The site on this bacterial family 2 glycosyltransferase poses a problem of mixed chemistry. Its helices and loops present glutamines, acids and bases beside a few hydrophobic side chains, so a binder must cover nonpolar surface without burying polar groups unpaired. The binder is an antibody Fv, and numbering is sequential along each chain rather than by an antibody scheme. All structures and outcomes are computed predictions, and none has been tested experimentally.

Target: MDKKTVSLIIPCYNEENNIRFACQEISQVCSKLHHKYEFEALFVDDGSTDNTVLEITQLKKKHPNIELIEFSKNFGKEIATTAGIHNCQGDCCVIIDADMQYPIEKLPEFLDKWEQGNEVVVGIRDKKRQIIL

Starting design: VH: DVQLQESGPSLVKPSQTLSLTCSVTGDSIEGQLWSWIRKFPGNRLEYMGFVFDSDDTYYNPSLKSRISITRDTSKNQYYLDLNSVTTEDTATYYCANLMAGYWGQGTLVTVSA VL: DIVLTQSPATLSVTPGNSVSLSCRASQSVDIRLHWYQQKSHESPRLLIKYSDMKESGIPSRFSGSGSGTDFTLSINSVETEDFGMYFCQQSYNPSRTFGGGTKLEIK

Co-folded model of the target and the binder:
Amino acid sequence: MDKKTVSLIIPCYNEENNIRFACQEISQVCSKLHHKYEFEALFVDDGSTDNTVLEITQLKKKHPNIELIEFSKNFGKEIATTAGIHNCQGDCCVIIDADMQYPIEKLPEFLDKWEQGNEVVVGIRDKKRQIIL
Amino acid sequence: DVQLQESGPSLVKPSQTLSLTCSVTGDSIEGQLWSWIRKFPGNRLEYMGFVFDSDDTYYNPSLKSRISITRDTSKNQYYLDLNSVTTEDTATYYCANLMAGYWGQGTLVTVSA
Amino acid sequence: DIVLTQSPATLSVTPGNSVSLSCRASQSVDIRLHWYQQKSHESPRLLIKYSDMKESGIPSRFSGSGSGTDFTLSINSVETEDFGMYFCQQSYNPSRTFGGGTKLEIK
């Protein structure tokens, strides 16, 4: 009953080739953590023009913990991320790019930091900064 | 301690189906991606495919009409079926979870009349 | 399909010297390139994930680098137990192809 919920926020724009792989990689890491956390995944489609929404819709059929927010047009990654943060229900939010440039295998380390009282934990890559709450 | 172990025949005749089992101990196979890889004489590795869920699979296009990879979560096992084998299918077959770095010991399967 | 070309095919080295093994992808695989070692009669051993993330228990003399299409596995001060086959492998798409391998052998 005391398991915390972690919300995974996945902003997407024209990522049709990455949606299935993102789900597979996320699932593998999350399955190792299921004794400690519950996970929900919130995909935020930023007005994709390819099959991104179709791929996410297929995932939702198999996974009741996946939700989708679909924009009518492209508004940019910051707006999509913000919409995800405002609509997630977890005790913390983790922003994950759909192209999985940041190794999701770092997730346990960040969640440990969060559990130790850090309210914002940041993963940094050469080209990208991601914020984990 | 997660362990993977291949089992099945070491000799298969041409035109038959090669069937292998990978038994996984120490952890559940659910939520993980499970692969088959083979090594030919001459040290060439070929990725054969994976199963993630019962309906989420990938098969190498060079094998796609002959290969099936399935799993049984109640037995904590996953399987390889390779139909219509020829001598070119002689190889050491490995089951693996590539992301976790877990590999079975490998099993040599010889296809010979 | 993504083709991984490893060079050289064979690398002869005296223990104590350092070496670099190359893996070139036919298209960008971003950082989703992994390195394996396989000694005779053993299963492949994962050394490095995601270009530069060394696995637990792998000696400090191993390191990886690169992104996109060009990747390098470096071994500083090769030891006798390091001889064997080295493979790169991509996970950028489902084909998860392996390179042809580099044989590291004693000079």
């Amino acid at each position: 009953m005391d398991k915390k919920t972690v919300s995974l926020i996945i902003p997407c724009y024209n990522e049709e080739n990455n949606i299935r792989f993102a789900c597979q990689e996320i699932s593998q890491v999350c399955s190792k953590l299921h004794h400690k956390y519950e996970f929900e995944a919130l995909f935020v489609d930023d007005g994709s023009t390819d099959n991104t929404v179709l791929e996410i819709t297929q995932l939702k059929k198999k996974h009741p913990n996946i939700e989708l927010i679909e924009f009518s047009k492209n508004f940019g990654k910051e707006i999509a991320t913000t919409a995800g943060i405002h609509n997630c229900q977890g005790d913390c939010c983790v922003i994950i790019d759909a192209d999985m440039q940041y190794p999701i295998e770092k997730l346990p380390e960040f969640l440990d930091k969060w559990e130790q009282g850090n309210e914002v934990v940041v993963g940094i890559r050469d080209k990208k900064r991601q914020i984990i709450l | 301690d997660v362990q993977l172990q291949e089992s099945g025949p070491s000799l298969v005749k041409p035109s038959q189906t090669l069937s292998l089992t990978c038994s996984v101990t120490g952890d559940s196979i659910e939520g993980q991606l499970w692969s088959w890889i083979r090594k030919f004489p001459g040290n060439r590795l070929e990725y054969m495919g994976f199963v993630f869920d019962s309906d989420d699979t990938y098969y190498n296009p060079s094998l796609k009409s002959r290969i099936s990879i399935t799993r049984d979560t109640s037995k904590n096992q996953y399987y390889l079926d390779l139909n219509s084998v020829t001598t070119e299918d002689t190889a050491t077959y490995y089951c693996a979870n590539l992301m976790a770095g877990y590999w079975g010991q490998g099993t040599l399967v010889t296809v010979s009349a | 399909d993504i083709v991984l070309t490893q060079s050289p095919a064979t690398l002869s080295v005296t223990p104590g010297n350092s070496v670099s093994l190359s893996c070139r992808a036919s298209q960008s695989v971003d950082i989703r390139l992994h390195w394996y070692q396989q000694k005779s009669h053993e299963s492949p051993r994962l050394l490095i994930k995601y270009s530069d993330m060394k696995e637990s228990g792998i000696p400090s003399r191993f390191s990886g680098s690169g992104s996109g299409t060009d990747f390098t596995l470096s071994i500083n001060s090769v030891e006798t137990e390091d001889f064997g086959m080295y493979f790169c492998q991509q996970s950028y798409n489902p084909s998860r192809t392996f390179g042809g391998g580099t044989k590291l052998e004693i000079k």

The starting design is the first incumbent, and the first candidate adds heavy-chain G31N and light-chain D30K+N93L. G31 makes a backbone hydrogen bond to target S27, D30 grazes target Q101, and N93 has no stable contact. Here the mutations raise predicted binding, and all three carry forward. Light-chain K30 forms a salt bridge with target D99, heavy-chain N31 rests against target S31, and heavy-chain N97 gains a hydrogen bond to target Q28, although heavy-chain Q32 and D56 lose polar contacts. Replacing an acid with a base near target D99 plausibly helps, but that change is not isolated.

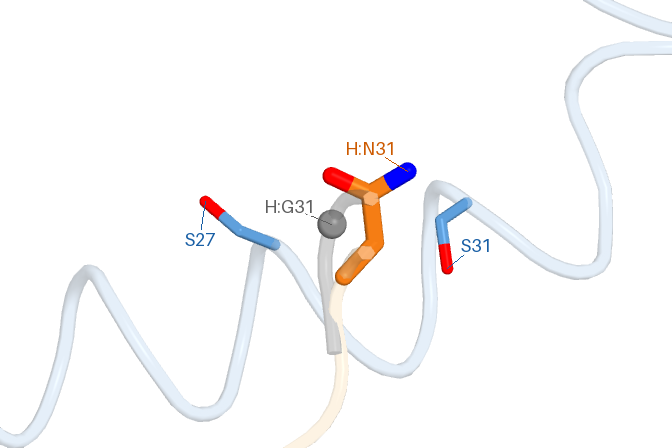
Heavy-chain G31N is shown with target S27 and S31, with the old residue gray, the new one orange and the target blue. Dashes in these pictures mark polar contacts in a single prediction; only those that persist from model to model count as bonds in the text.

The next candidate is heavy-chain N31M+N97A with light-chain R96K. N31 touches target S31, N97 bonds to target Q28, and R96 lies against target F21 while pairing with target E25. Once these mutations are made, the binder is expected to grip more loosely than the incumbent. A97 and K96 make no lasting contact, and heavy-chain L33 loses its backbone bond to target Q28. Disturbed bonding around that glutamine may be responsible, even though heavy-chain M31 and Q32 form new bonds to it.

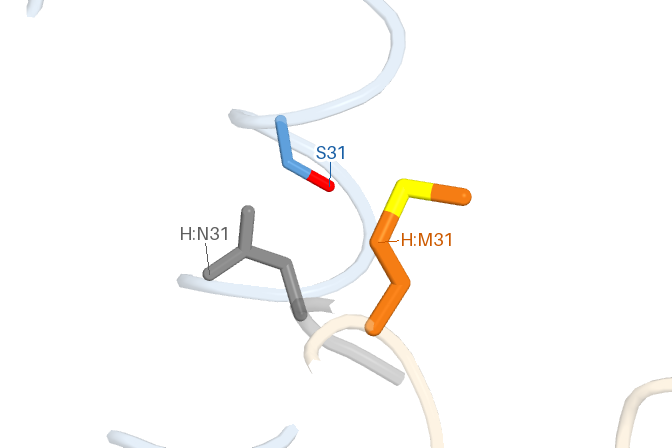
Heavy-chain N31M is shown with target S31.

Heavy-chain F50W+F52Y is then combined with light-chain R32Y. The phenylalanines together cover target F21, Q24 and S27, while R32 pairs with target E25 and bonds to the backbone of target M100. With this variant, the binder is predicted to bind far more loosely. It cannot be placed reliably, so its contacts give no explanation, though bulkier rings and a lost charge pair are both possible causes.

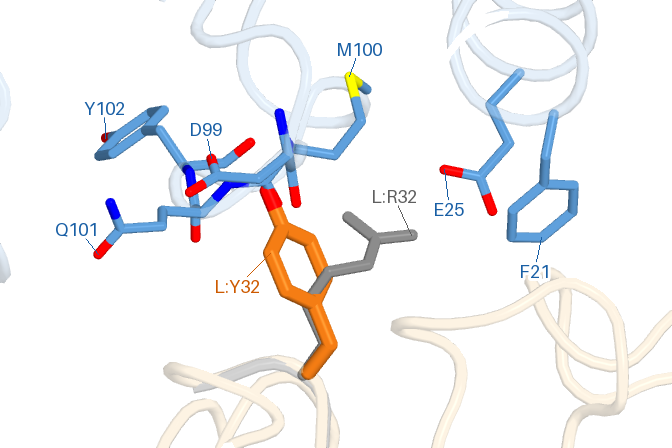
Light-chain R32Y is overlaid on the incumbent's pose with target F21, E25 and D99 to Y102.

Another candidate carries heavy-chain N31F+L33Y+F50W and light-chain I31M. N31 meets target S31, L33 and F50 between them cover target F21, Q24 and E25, and I31 touches target Q101. The computed outcome for engagement of the target is a large loss. No dependable pose emerges, perhaps because three enlarged side chains crowd the same target helix.

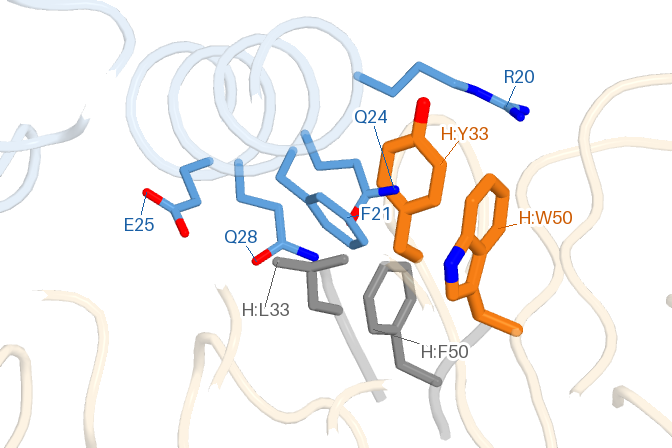
Heavy-chain L33Y+F50W is shown with target R20, F21, Q24, E25 and Q28.

Heavy-chain D27E+F52L comes with light-chain Y50R+S91Y. D27 pairs with target K32, F52 covers target Q24 and S27, Y50 lies on target P103 and bonds to target E105, and S91 grazes target F21. When these are tried, modelled binding drops sharply. The complex is too uncertain to interpret, but removing aromatic surface from both chains is a plausible cost.

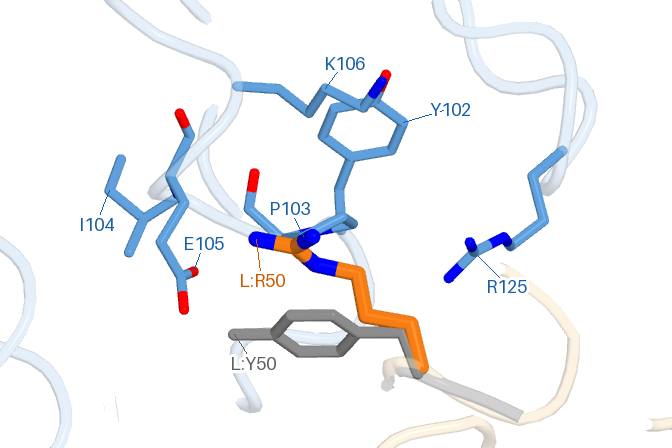
Light-chain Y50R is overlaid on the incumbent's pose with target Y102 to K106 and R125.

The following candidate is heavy-chain N31G+L33I with light-chain I31K+S91E. N31 touches target S31, L33 target Q24 and E25, I31 target Q101, and S91, faintly, target F21. The predicted effect on binding is strongly negative. Heavy-chain I33 still sits against the helix, but light-chain K31 makes no stable contact, heavy-chain N97 loses its bond to target Q28, and light-chain E91 lies close to target E25. Repulsion between these acids probably contributes.

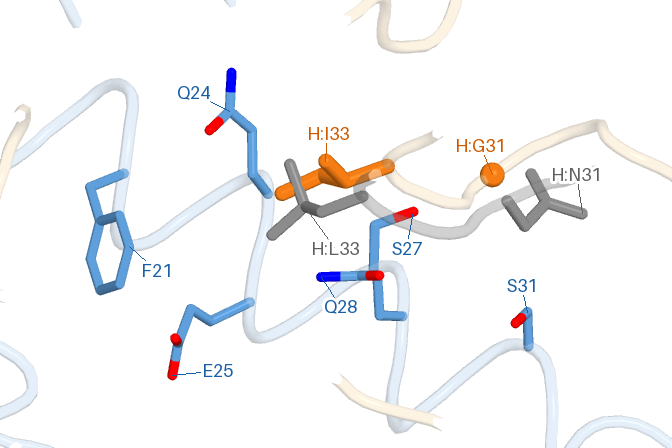
Heavy-chain N31G+L33I is shown with target F21, Q24, E25, S27, Q28 and S31.

Heavy-chain F50I+M99R is paired with light-chain I31T+P94L. F50 and P94 both contact target F21, M99 spans target E25, Q28 and E105, and I31 meets target Q101. Here the mutations greatly lower predicted binding. No trustworthy pose shows whether heavy-chain R99 reaches the nearby acids, and a poorer hydrophobic fit around target F21 remains a conjecture.

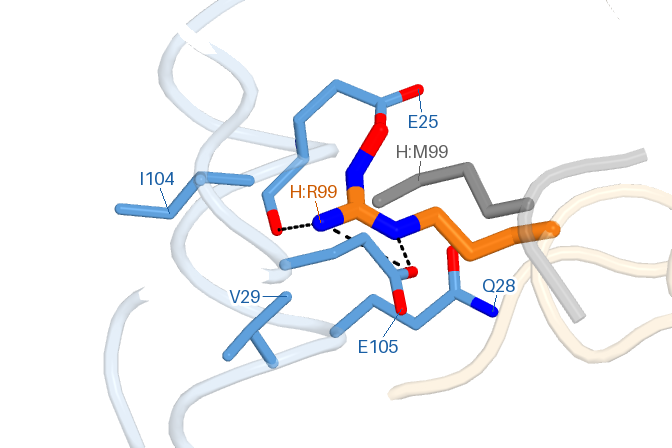
Heavy-chain M99R is shown with target E25, Q28, V29, I104 and E105.

The next candidate joins heavy-chain L33S+N97T to light-chain P94V. L33 lies against target Q24 and E25, N97 bonds to target Q28, and P94 contacts target F21. Once these are made, the binder is expected to grip far more loosely than the incumbent. Its placement is unresolved, but the shorter heavy-chain side chains may give up both packing and hydrogen-bonding reach.

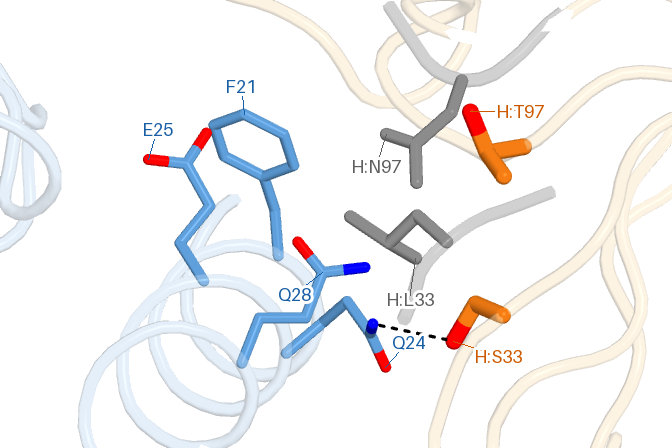
Heavy-chain L33S+N97T is shown with target F21, Q24, E25 and Q28.

Heavy-chain I29L+L33I+A100E follows. I29 has no stable target contact, L33 covers target Q24 and E25, and A100 grazes target Q28. With this variant, the binder is predicted to bind more tightly, and it becomes the incumbent. I33 keeps leucine's contacts, E100 just reaches target K32, and heavy-chain Q32 gains a bond to target Q28. That bond and an acid near a lysine may both help. The result also suggests that L33I alone does not explain the earlier loss in which it took part.

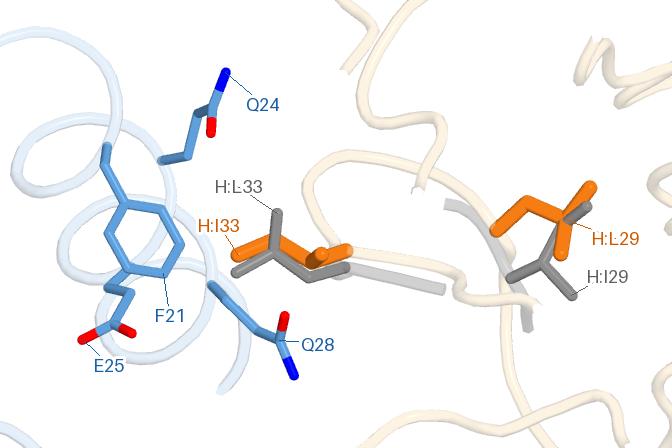
Heavy-chain I29L+L33I is shown with target F21, Q24, E25 and Q28.

On this background comes heavy-chain N31G+I33R with light-chain L93T+S95Q. I33 covers target Q24 and E25, N31 skims target S27, Q28 and S31, L93 skims target N18 and F21, and S95 has no stable contact. The computed outcome for engagement is a loss. Heavy-chain R33 nevertheless adds a salt bridge to target E25 and hydrogen bonds to target Q24 and the F21 backbone. These contacts do not explain the decline, although the cost of stripping water from arginine could outweigh them.

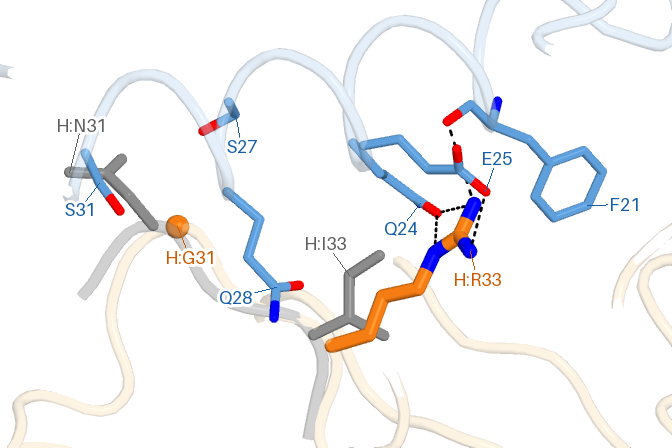
Heavy-chain N31G+I33R is shown with target F21, Q24, E25, S27, Q28 and S31.

Another candidate has heavy-chain F52M and light-chain K49L+R96Y. F52 covers target Q24 and S27, framework residue K49 grazes target E105, and R96 engages target F21 and E25. When these are tried, modelled binding falls steeply. No reliable pose remains to interpret. Loss of the heavy-chain ring may matter, as may added bulk at light-chain position 96.

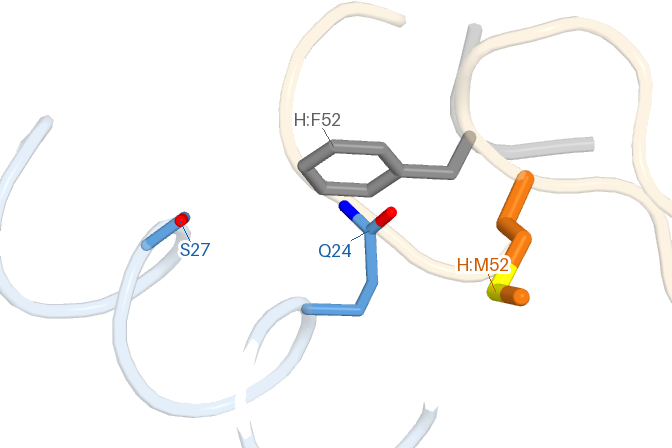
Heavy-chain F52M is shown with target Q24 and S27.

Light-chain K49A+Y50F+L93P comes next. K49 lightly touches target E105, Y50 bonds to that acid and rests on target P103, and L93 skims target N18 and F21. The predicted effect on binding is negative. Light-chain F50 keeps the ring contacts and P93 settles against target F21, but the hydrogen bond is gone and A49 makes no stable contact. Removing both a hydroxyl and a positive charge probably leaves target E105 poorly partnered.

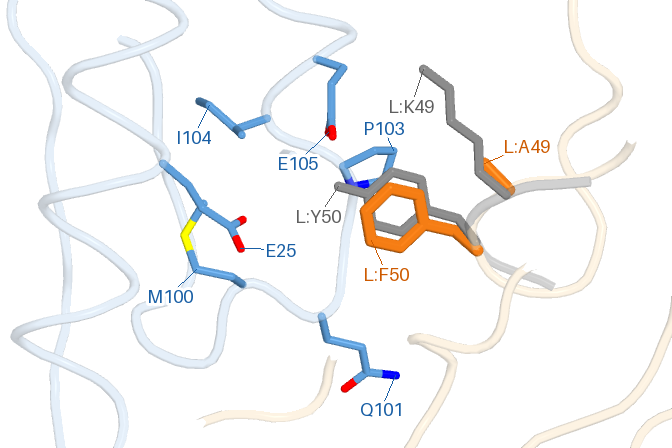
Light-chain K49A+Y50F is shown with target E25, M100, Q101, P103, I104 and E105.

Heavy-chain N97T is then combined with light-chain K30Q+R32A. N97 bonds to target Q28, while K30 and R32 form salt bridges with target D99 and E25, respectively. Here the mutations lower predicted binding by a wide margin. The pose is uncertain, but removing two positive charges that face target acids is a likely contributor.

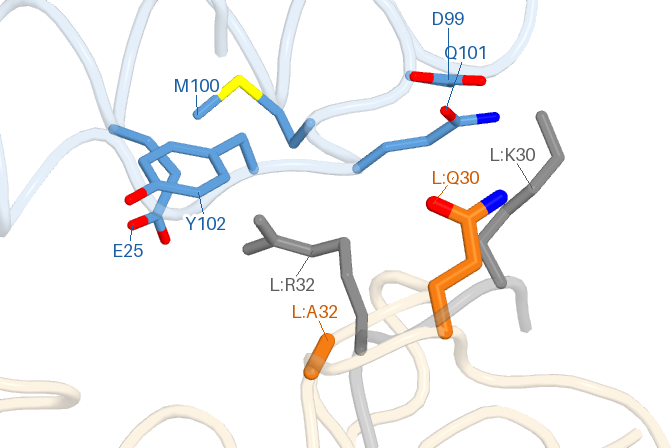
Light-chain K30Q+R32A is shown with target E25 and D99 to Y102.

The next candidate is light-chain D52N+Y92L+L93T+R96S. D52 has no stable contact, Y92 and L93 skim target N18 and F21, Y92 also grazes target D99, and R96 lies on target F21 and pairs with target E25. Once these are made, the binder is expected to grip more tightly than the incumbent, and all four are kept. None of the new residues holds a target contact. Elsewhere, heavy-chain Q32 bonds to target K32, the heavy-chain T57 backbone bonds to target R20, and light-chain K49 closes on target E105. A trimmer CDR-L3 may let the other loops seat better, and the salt bridge from R96 appears dispensable in this setting.

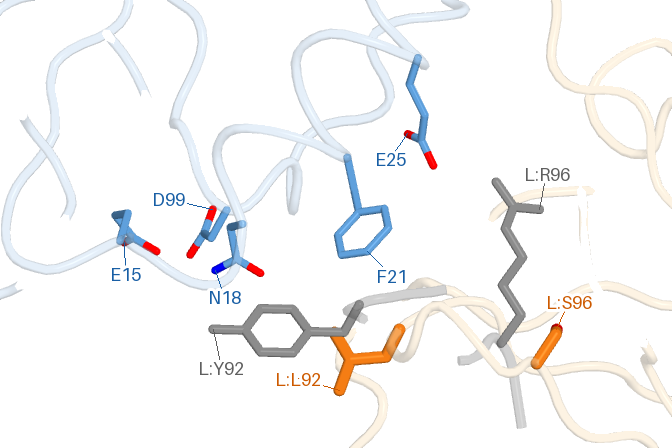
Light-chain Y92L+R96S is shown with target E15, N18, F21, E25 and D99.

This candidate is the best overall, with a confidently modelled interface and far better predicted binding than the start. It carries heavy-chain I29L+G31N+L33I+A100E and light-chain D30K+D52N+Y92L+N93T+R96S.

Final design: VH: DVQLQESGPSLVKPSQTLSLTCSVTGDSLENQIWSWIRKFPGNRLEYMGFVFDSDDTYYNPSLKSRISITRDTSKNQYYLDLNSVTTEDTATYYCANLMEGYWGQGTLVTVSA VL: DIVLTQSPATLSVTPGNSVSLSCRASQSVKIRLHWYQQKSHESPRLLIKYSNMKESGIPSRFSGSGSGTDFTLSINSVETEDFGMYFCQQSLTPSSTFGGGTKLEIK

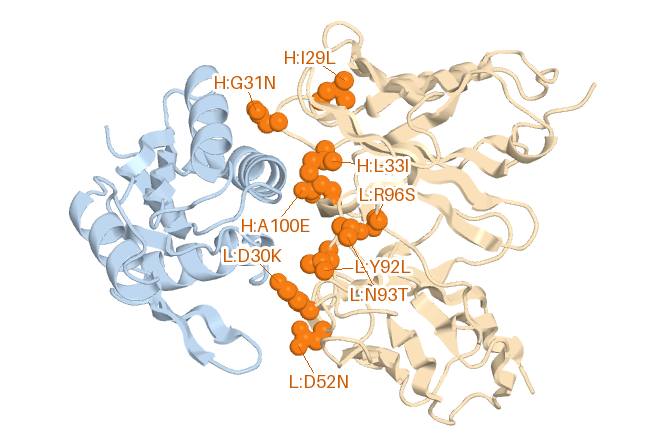
The final complex is shown with the target pale blue, the binder pale orange and side chains that differ from the start as orange spheres.

Because mutations always come in groups, preferences at single positions are inferences. Along the target helix from R20 to K32, the predictions favor closely fitted nonpolar side chains: phenylalanines at heavy-chain 50 and 52, isoleucine or leucine at heavy-chain 33, methionine at heavy-chain 99 and proline at light-chain 94. They also favor the amides of heavy-chain Q32 and N97 as partners for target Q28. The target's acids are best met by light-chain bases and hydrogen-bond donors, with K30 facing target D99, R32 facing target E25, and K49 and Y50 facing target E105.

The predictions disfavor resizing the nonpolar core, placing an acid at light-chain 91 beside target E25, and removing those polar partners. Smaller residues are accommodated at light-chain 92, 93 and 96, and an added salt bridge, such as the one from arginine at heavy-chain 33, does not by itself ensure tighter predicted binding.